Design review: a minibinder for a Streptomyces DprA winged helix protein

The target was the DprA winged helix domain-containing protein from Streptomyces.

Target sequence, possibly a single domain of the protein: MGGRAVMLIPHRTSGVEESTLPPDHQRILAAVRQAAGPVMARQVGDALGIDVSVRAKLEPLRGRVVRLVDRGWLRKLPDGRFTTCL

Starting minibinder, 91 residues: SNNYSPAELKAINVRLQAEFDDLFRQLNELGLHGDEYFVSNARLFWDDLDDLTEDFHEAIDKGDKKAARRILRKYRRLARRVRRFIRRMRQ

Folding the sequences together gives this model.
Amino acid sequence: MGGRAVMLIPHRTSGVEESTLPPDHQRILAAVRQAAGPVMARQVGDALGIDVSVRAKLEPLRGRVVRLVDRGWLRKLPDGRFTTCL
Amino acid sequence: SNNYSPAELKAINVRLQAEFDDLFRQLNELGLHGDEYFVSNARLFWDDLDDLTEDFHEAIDKGDKKAARRILRKYRRLARRVRRFIRRMRQ
Repeated sequence: MGGRAVMLIPHRTSGVEESTLPPDHQRILAAVRQAAGPVMARQVGDALGIDVSVRAKLEPLRGRVVRLVDRGWLRKLPDGRFTTCL
Repeated sequence: SNNYSPAELKAINVRLQAEFDDLFRQLNELGLHGDEYFVSNARLFWDDLDDLTEDFHEAIDKGDKKAARRILRKYRRLARRVRRFIRRMRQ
């Protein structure tokens, strides 16, 4: 069995609730959903109160966004911006 | 002139984003995820691309075509850096 750490961000499938995600990831999804259109990671960071001018603070956020895209909770558009899958 | 319309600049961005998707796929295929030097550099490339992507959309949103063109040149420079790194790590 592959390991429990891999299951921290489950793939988005029928029956998997957003509430199963870690709190930080849930906050990211909420911020993207509340945006008026597709967003960039800095815009998400701004909404979450992160000082996006500090690269070291933005890097963990970017990693979480990438994971959410990989697991189907966010969609990366061809132009490099992000939106929710719904 | 050699000036692109905003729509043409956006199309170039889409093409470059696809090119980077391929470059990051090539990085991943090297299988060096346990090598700290490799991971460090790959993260810097990823963060640099994300910075440029955000700057590009900011420039387009402001109608600043000159800035958008400068950013696309930076994309191309970054792509060359990534390709050099892949070649180096393969040797």

All structures and effects on binding described here were computed predictions, not measurements.

The first trial was L44Y, and the predicted binding verdict was neutral. Leu44, on the binder's second helix, only grazed the target's Arg55, and tyrosine did the same. The ring and hydroxyl apparently found nothing more to engage at this edge of the interface, so the starting design remained the current lead.

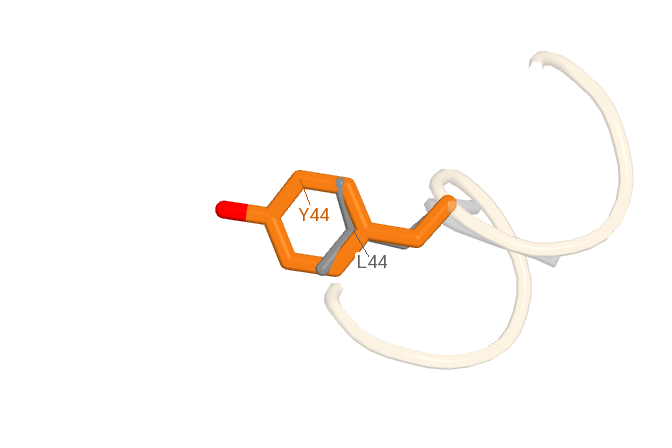
L44Y, with the old side chain in gray and the new one in orange; target residues, blue in close-ups, are too distant to appear here. The close-ups each come from a single predicted structure, whose polar contacts are dashed; the text counts only contacts that most of the models share.

After E54Q, modelled binding to the target was essentially unchanged. Glu54, on the binder's second helix, had rested against the target's Met40 and Arg42, hydrogen bonded to the backbone of Ala41 and Arg42, and formed salt bridges with Arg42 and Arg62. Glutamine, similar in size but uncharged, kept only the packing, while binder Gln17 gained a hydrogen bond to target Lys76. The glutamate's polar contacts therefore seemed to bring little net benefit. The mutation was not kept.

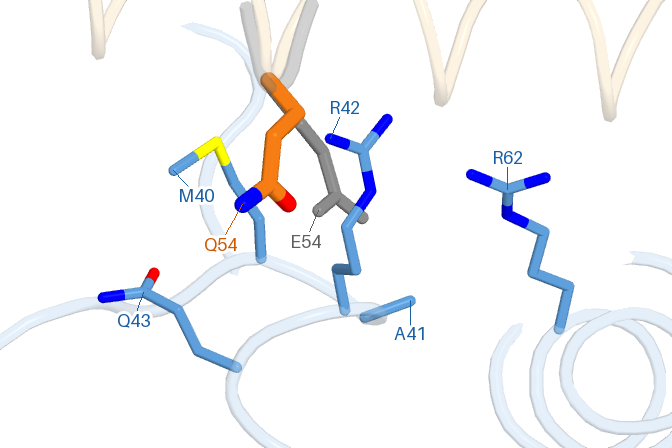
E54Q beside target Met40, Ala41, Arg42, Gln43 and Arg62.

For the E54S variant, predicted affinity rose relative to the current lead. Serine gave up all of the glutamate's contacts except the one with target Met40, and binder Trp46 gained packing against target Phe82. Since removing the charge alone had made little difference, the smaller size probably mattered, perhaps by letting the helix settle beside target Arg42. E54S was carried forward.

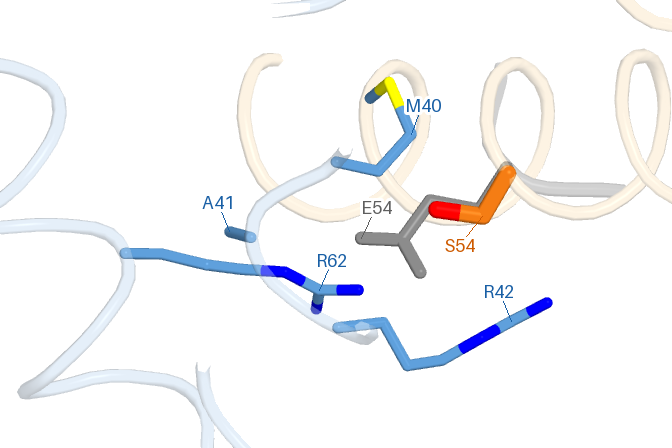
E54S with target Met40, Ala41, Arg42 and Arg62.

For Q17M, the computed verdict on binding was neutral. Gln17, on the binder's first helix, hydrogen bonded to Lys76 on a target strand and lay against the target's Asp79 and Gly80. Methionine preserved the packing but lost the hydrogen bond. New contacts from binder Ser54 to target Arg42 and from binder His57 to target Met40 appeared, without any net advantage, and Gln17 stayed.

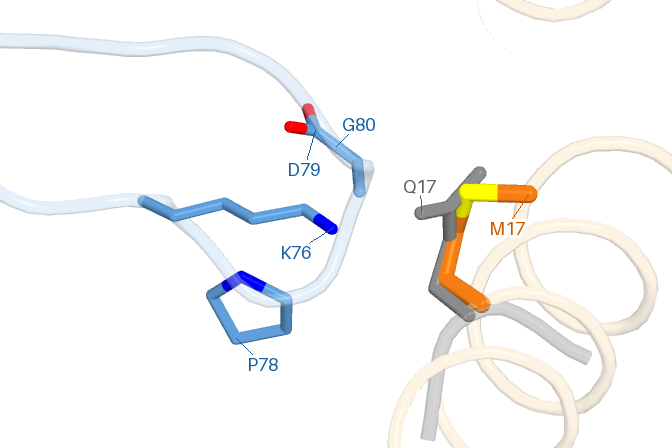
Q17M beside target Lys76, Pro78, Asp79 and Gly80.

Binding after Q17E was predicted to be greatly reduced. The variant could not be placed reliably on the target, so its contacts were unknown. Glutamate might in principle have paired with target Lys76, as the glutamine's amide had, but it also put a negative charge against target Asp79. Repulsion there would explain why it fared so much worse than uncharged methionine. The current lead stood.

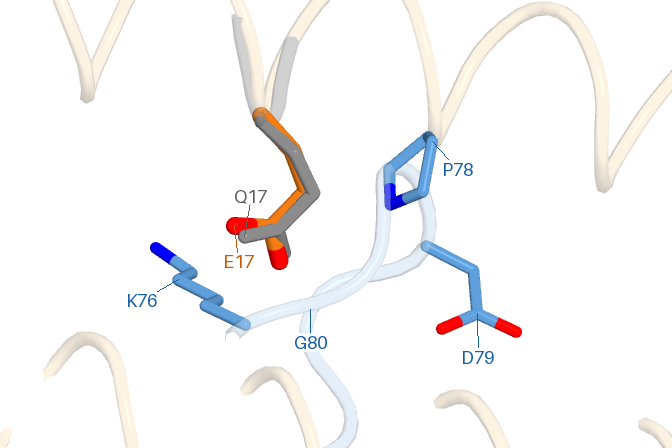
Q17E laid onto the earlier design's pose, with target Lys76, Pro78, Asp79 and Gly80.

With D50L, expected affinity fell sharply from that of the current lead. Asp50, on the binder's second helix, had packed against target Arg62 and formed a salt bridge with it. The leucine variant yielded no dependable bound structure. A hydrocarbon side chain offers an arginine no countercharge, which was a likely cause of the loss. Asp50 was retained.

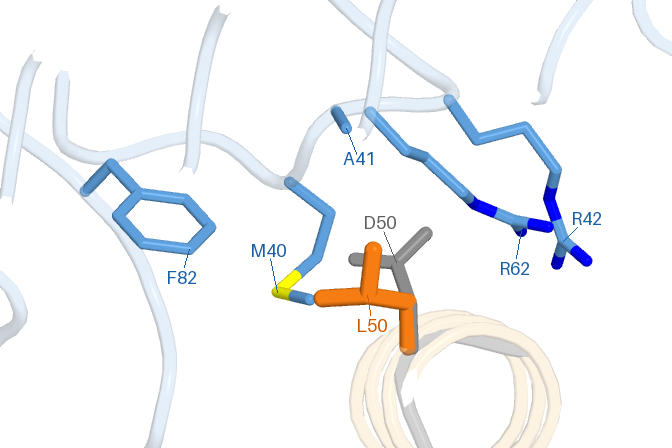
D50L overlaid on the earlier design's pose, with target Met40, Ala41, Arg42, Arg62 and Phe82.

For D47S, the predicted binding verdict was strongly favorable. Asp47, also on the binder's second helix, had sat close to the like charge of target Glu59. Serine replaced that pairing with a hydrogen bond to Glu59 and packed against target Arg62. One turn along, binder Asp50 gained packing against target Ala41 and hydrogen bonds to the backbone of Ala41 and Arg42. Relieving the repulsion seemingly allowed this stretch of helix to seat more closely. D47S joined E54S in the current lead.

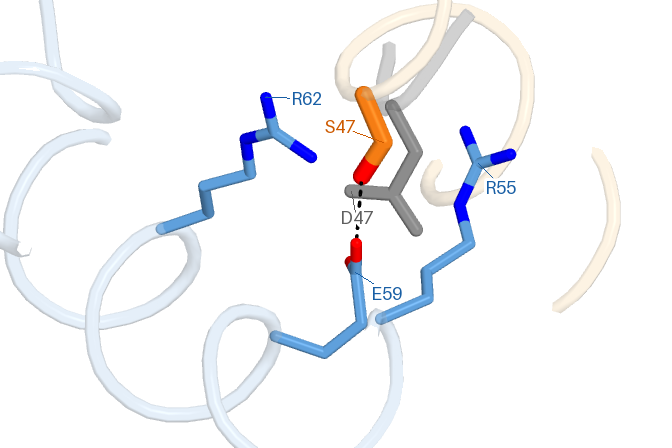
D47S with target Arg55, Glu59 and Arg62.

After S54D, computed binding was much weaker. Where the binder's serine had touched only target Met40, aspartate also reached Arg42 and made a salt bridge with Arg62. However, binder Trp46 lost its packing against target Arg62 and Phe82, and binder Ser47 lost its contact with Arg62. The new charge may have drawn that arginine away from more useful partners, so that a salt bridge cost more than it supplied. The mutation was discarded.

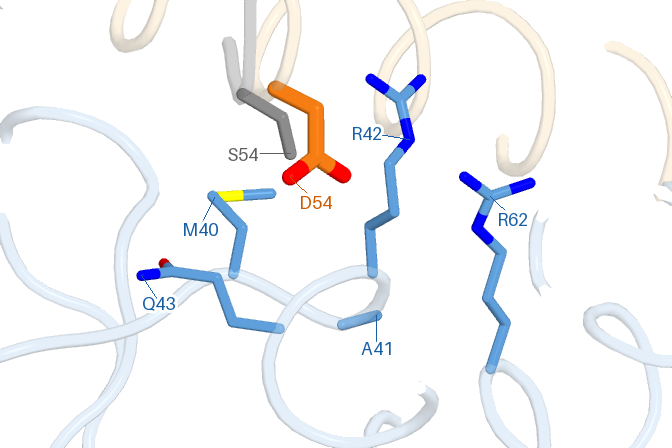
S54D among target Met40, Ala41, Arg42, Gln43 and Arg62.

Q17M was tried again, now with both serines present, and predicted affinity fell relative to the current lead. As before, methionine kept the packing against target Asp79 and Gly80 and lost the hydrogen bond to Lys76, while binder Ser54 and His57 picked up the same extra contacts. This time binder Asp50 also lost its packing against target Ala41, a contact that had arrived with D47S. A previously harmless mutation may thus have become costly once there was a closer fit to disturb. Gln17 was kept.

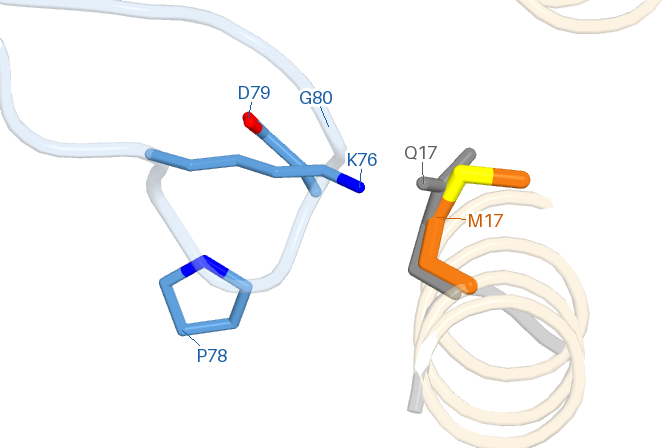
Q17M with target Lys76, Pro78, Asp79 and Gly80.

The modelled binding verdict on S54Y was unfavorable. Tyrosine extended the serine's contact with target Met40 to Arg42 and Gln43. In exchange, binder Ser47 lost its hydrogen bond to target Glu59, and binder Asp50 lost both its packing against target Ala41 and its bond to the Arg42 backbone. The bulky ring probably propped the neighboring helical turns away from the target. Ser54 stayed in place.

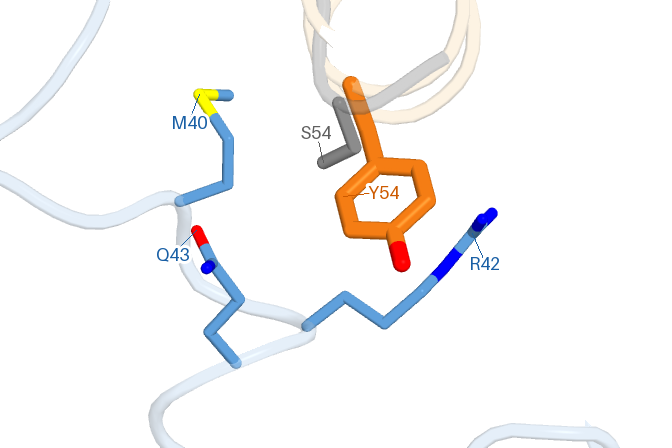
S54Y beside target Met40, Arg42 and Gln43.

Binding after L49H was expected to be far weaker. Neither leucine nor histidine at this position on the binder's second helix made a consistent target contact, so direct contacts did not explain the result. Nearby, binder Trp46 lost contact with target Phe82, binder Ser47 with target Arg62, and binder Asp50 lost its hydrogen bond to the target's Ala41 backbone. A polar ring may have disturbed the binder's own packing and thereby moved these residues. Leu49 was retained.

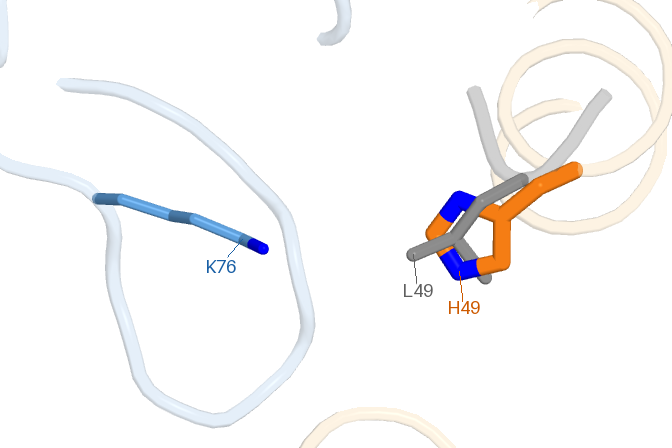
L49H with target Lys76.

For the D50E variant, predicted affinity stayed about level with the current lead. The binder's longer glutamate packed against target Arg62 and Phe82, but gave up the aspartate's backbone hydrogen bonds, Ala41 packing and Arg62 salt bridge. Binder Trp46 also lost contact with target Arg62 and Phe82, and binder Ser47 with Arg62. The contacts did not explain why these losses were tolerated, though the contrast with leucine suggested that a negative charge near the target's arginines mattered more than its exact geometry. The mutation was not adopted.

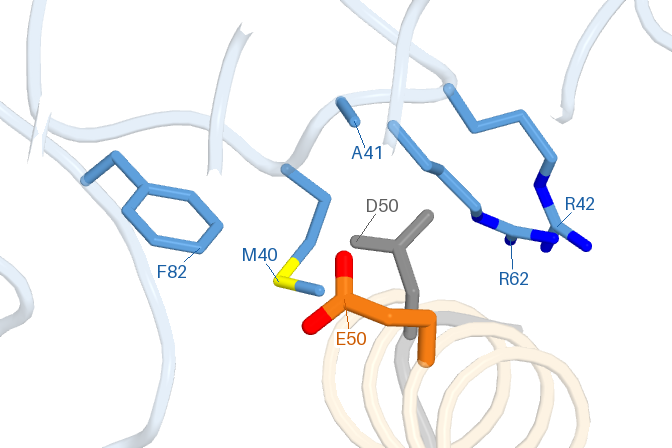
D50E among target Met40, Ala41, Arg42, Arg62 and Phe82.

For D48L, the computed binding verdict was strongly unfavorable. Asp48, on the binder's second helix, had formed a salt bridge with target Arg55, which leucine merely brushed. The binder shifted on the target, and its His57 gained contact with target Met40, while its Trp46, Ser47 and Asp50 lost the same contacts as with L49H. The salt bridge had plausibly helped hold the helix in position. The current lead was unchanged.

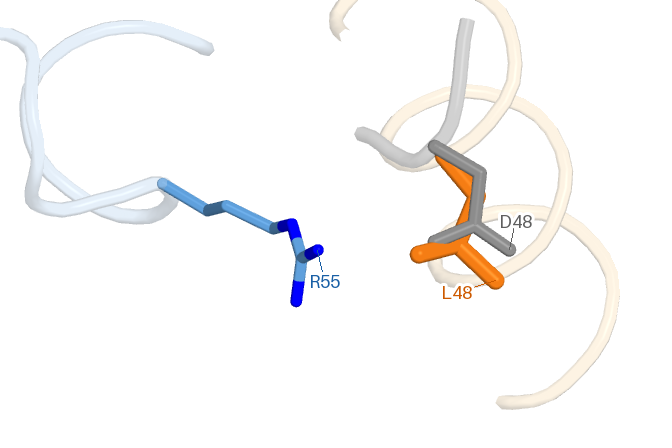
D48L and target Arg55, with the old binder laid onto the new pose.

After N13Y, predicted binding was severely reduced. Asn13, on the binder's first helix, had hydrogen bonded to the backbone of Asp79 in a target loop. With tyrosine there, no trustworthy bound arrangement emerged. A short amide suits a close approach to a backbone, and the large ring probably could not reproduce that geometry. The mutation was dropped.

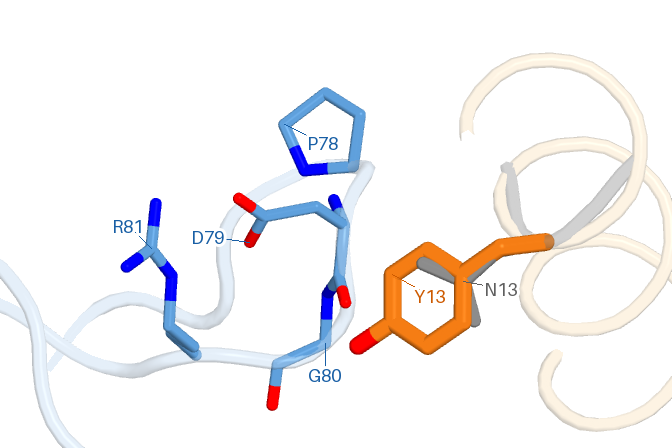
N13Y superimposed on the earlier design's pose, with target Pro78, Asp79, Gly80 and Arg81.

With D51W, modelled affinity fell below that of the current lead. Asp51, on the binder's second helix, had formed salt bridges with the target's Arg42 and Arg62. Tryptophan instead lay against Arg42 and Arg55, while binder Ser47 lost contact with target Arg62 and binder Asp50 lost its packing and hydrogen bond with target Ala41. Aromatic rings can pair well with arginine, but here that apparently did not repay the lost charge pairing and added bulk. Asp51 stayed.

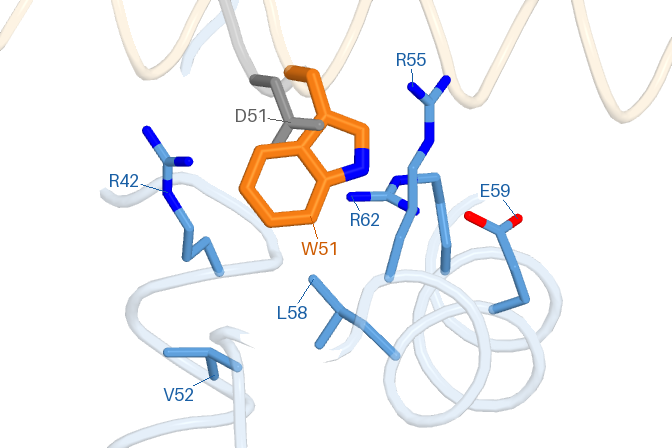
D51W with target Arg42, Val52, Arg55, Leu58, Glu59 and Arg62.

The predicted binding verdict on T53K was strongly unfavorable. Thr53, on the binder's second helix, had nestled against the target's Met40 and Gly80. The lysine variant had no reliable placement from which to read contacts. Its side chain was probably too long for that space, and its positive charge may have been unwelcome near target Lys76 and Arg81. Thr53 was kept.

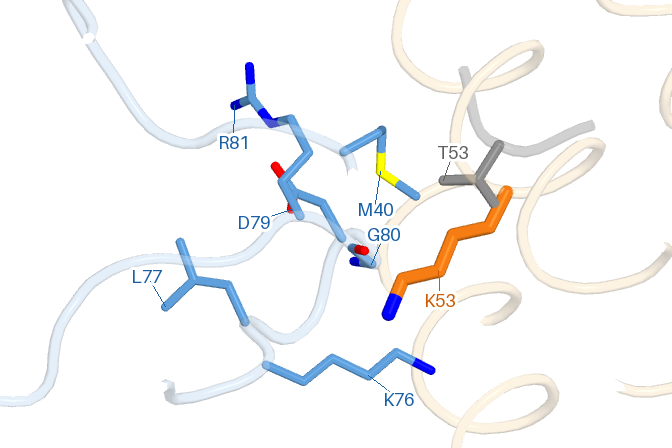
T53K laid onto the earlier design's pose, with target Met40, Lys76, Leu77, Asp79, Gly80 and Arg81.

Binding after N13F was computed to be much reduced. Phenylalanine touched target Asp79, but its side chain could not make the asparagine's hydrogen bond to the backbone. On the binder's second helix, Asp50 lost its packing against target Ala41 and its bonds to the backbone of Ala41 and Arg42. Together with the tyrosine result, this suggested that a compact polar residue at binder position 13 helped align the wider interface. Asn13 remained.

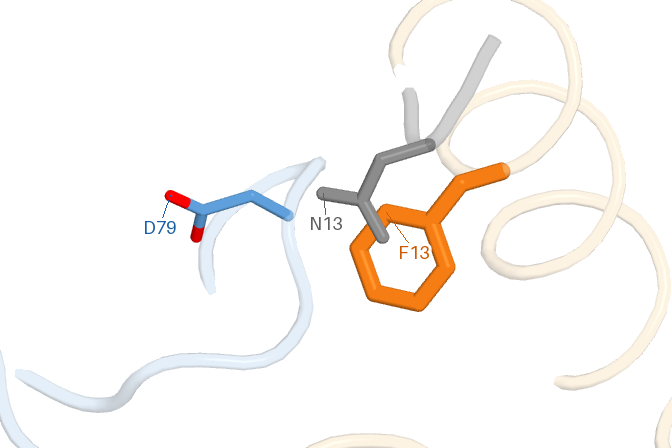
N13F beside target Asp79.

The best design overall was D47S+E54S, which had a confidently modelled interface and was predicted to bind far better than the starting design.

Final sequence: SNNYSPAELKAINVRLQAEFDDLFRQLNELGLHGDEYFVSNARLFWSDLDDLTSDFHEAIDKGDKKAARRILRKYRRLARRVRRFIRRMRQ

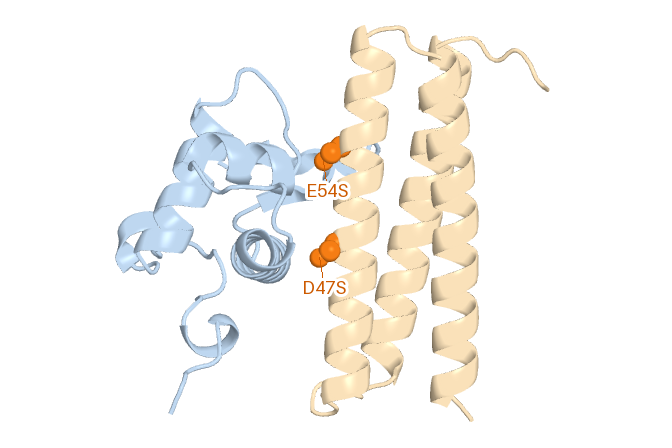
The whole final complex, with the target in pale blue, the binder in pale orange and the D47S+E54S side chains as orange spheres.

The predictions favored a binder whose second helix met the target's arginines with selectively placed acids. Binder Asp48 paired with target Arg55, binder Asp50 with target Arg62 and the backbone of Ala41 and Arg42, and binder Asp51 with target Arg42 and Arg62. The hydrophobic replacement tried at each lowered predicted binding, whereas glutamate was tolerated at position 50. Small, uncharged serine was preferred at binder position 47, opposite target Glu59, and at position 54, where it outperformed both acids, glutamine and tyrosine. Binder Trp46 and Thr53 supplied packing, and Leu49 probably supported them indirectly. Trp46 was never varied, nor were the binder's other contact residues Val14, Asp21, Asp55, His57 and Glu58, so their preferences remained untested.

On the binder's first helix, the predictions favored neutral amides, with Asn13 bonding to the backbone of target Asp79 and Gln17 to target Lys76. They argued against acids at binder positions 17, 47 and 54, aromatic rings at 13, 51 and 54, lysine at 53 and histidine at 49. Extra contacts at one position were a poor guide on their own, and the favored side chains were those that also left the binder's Trp46, Ser47 and Asp50 seated around target Arg62.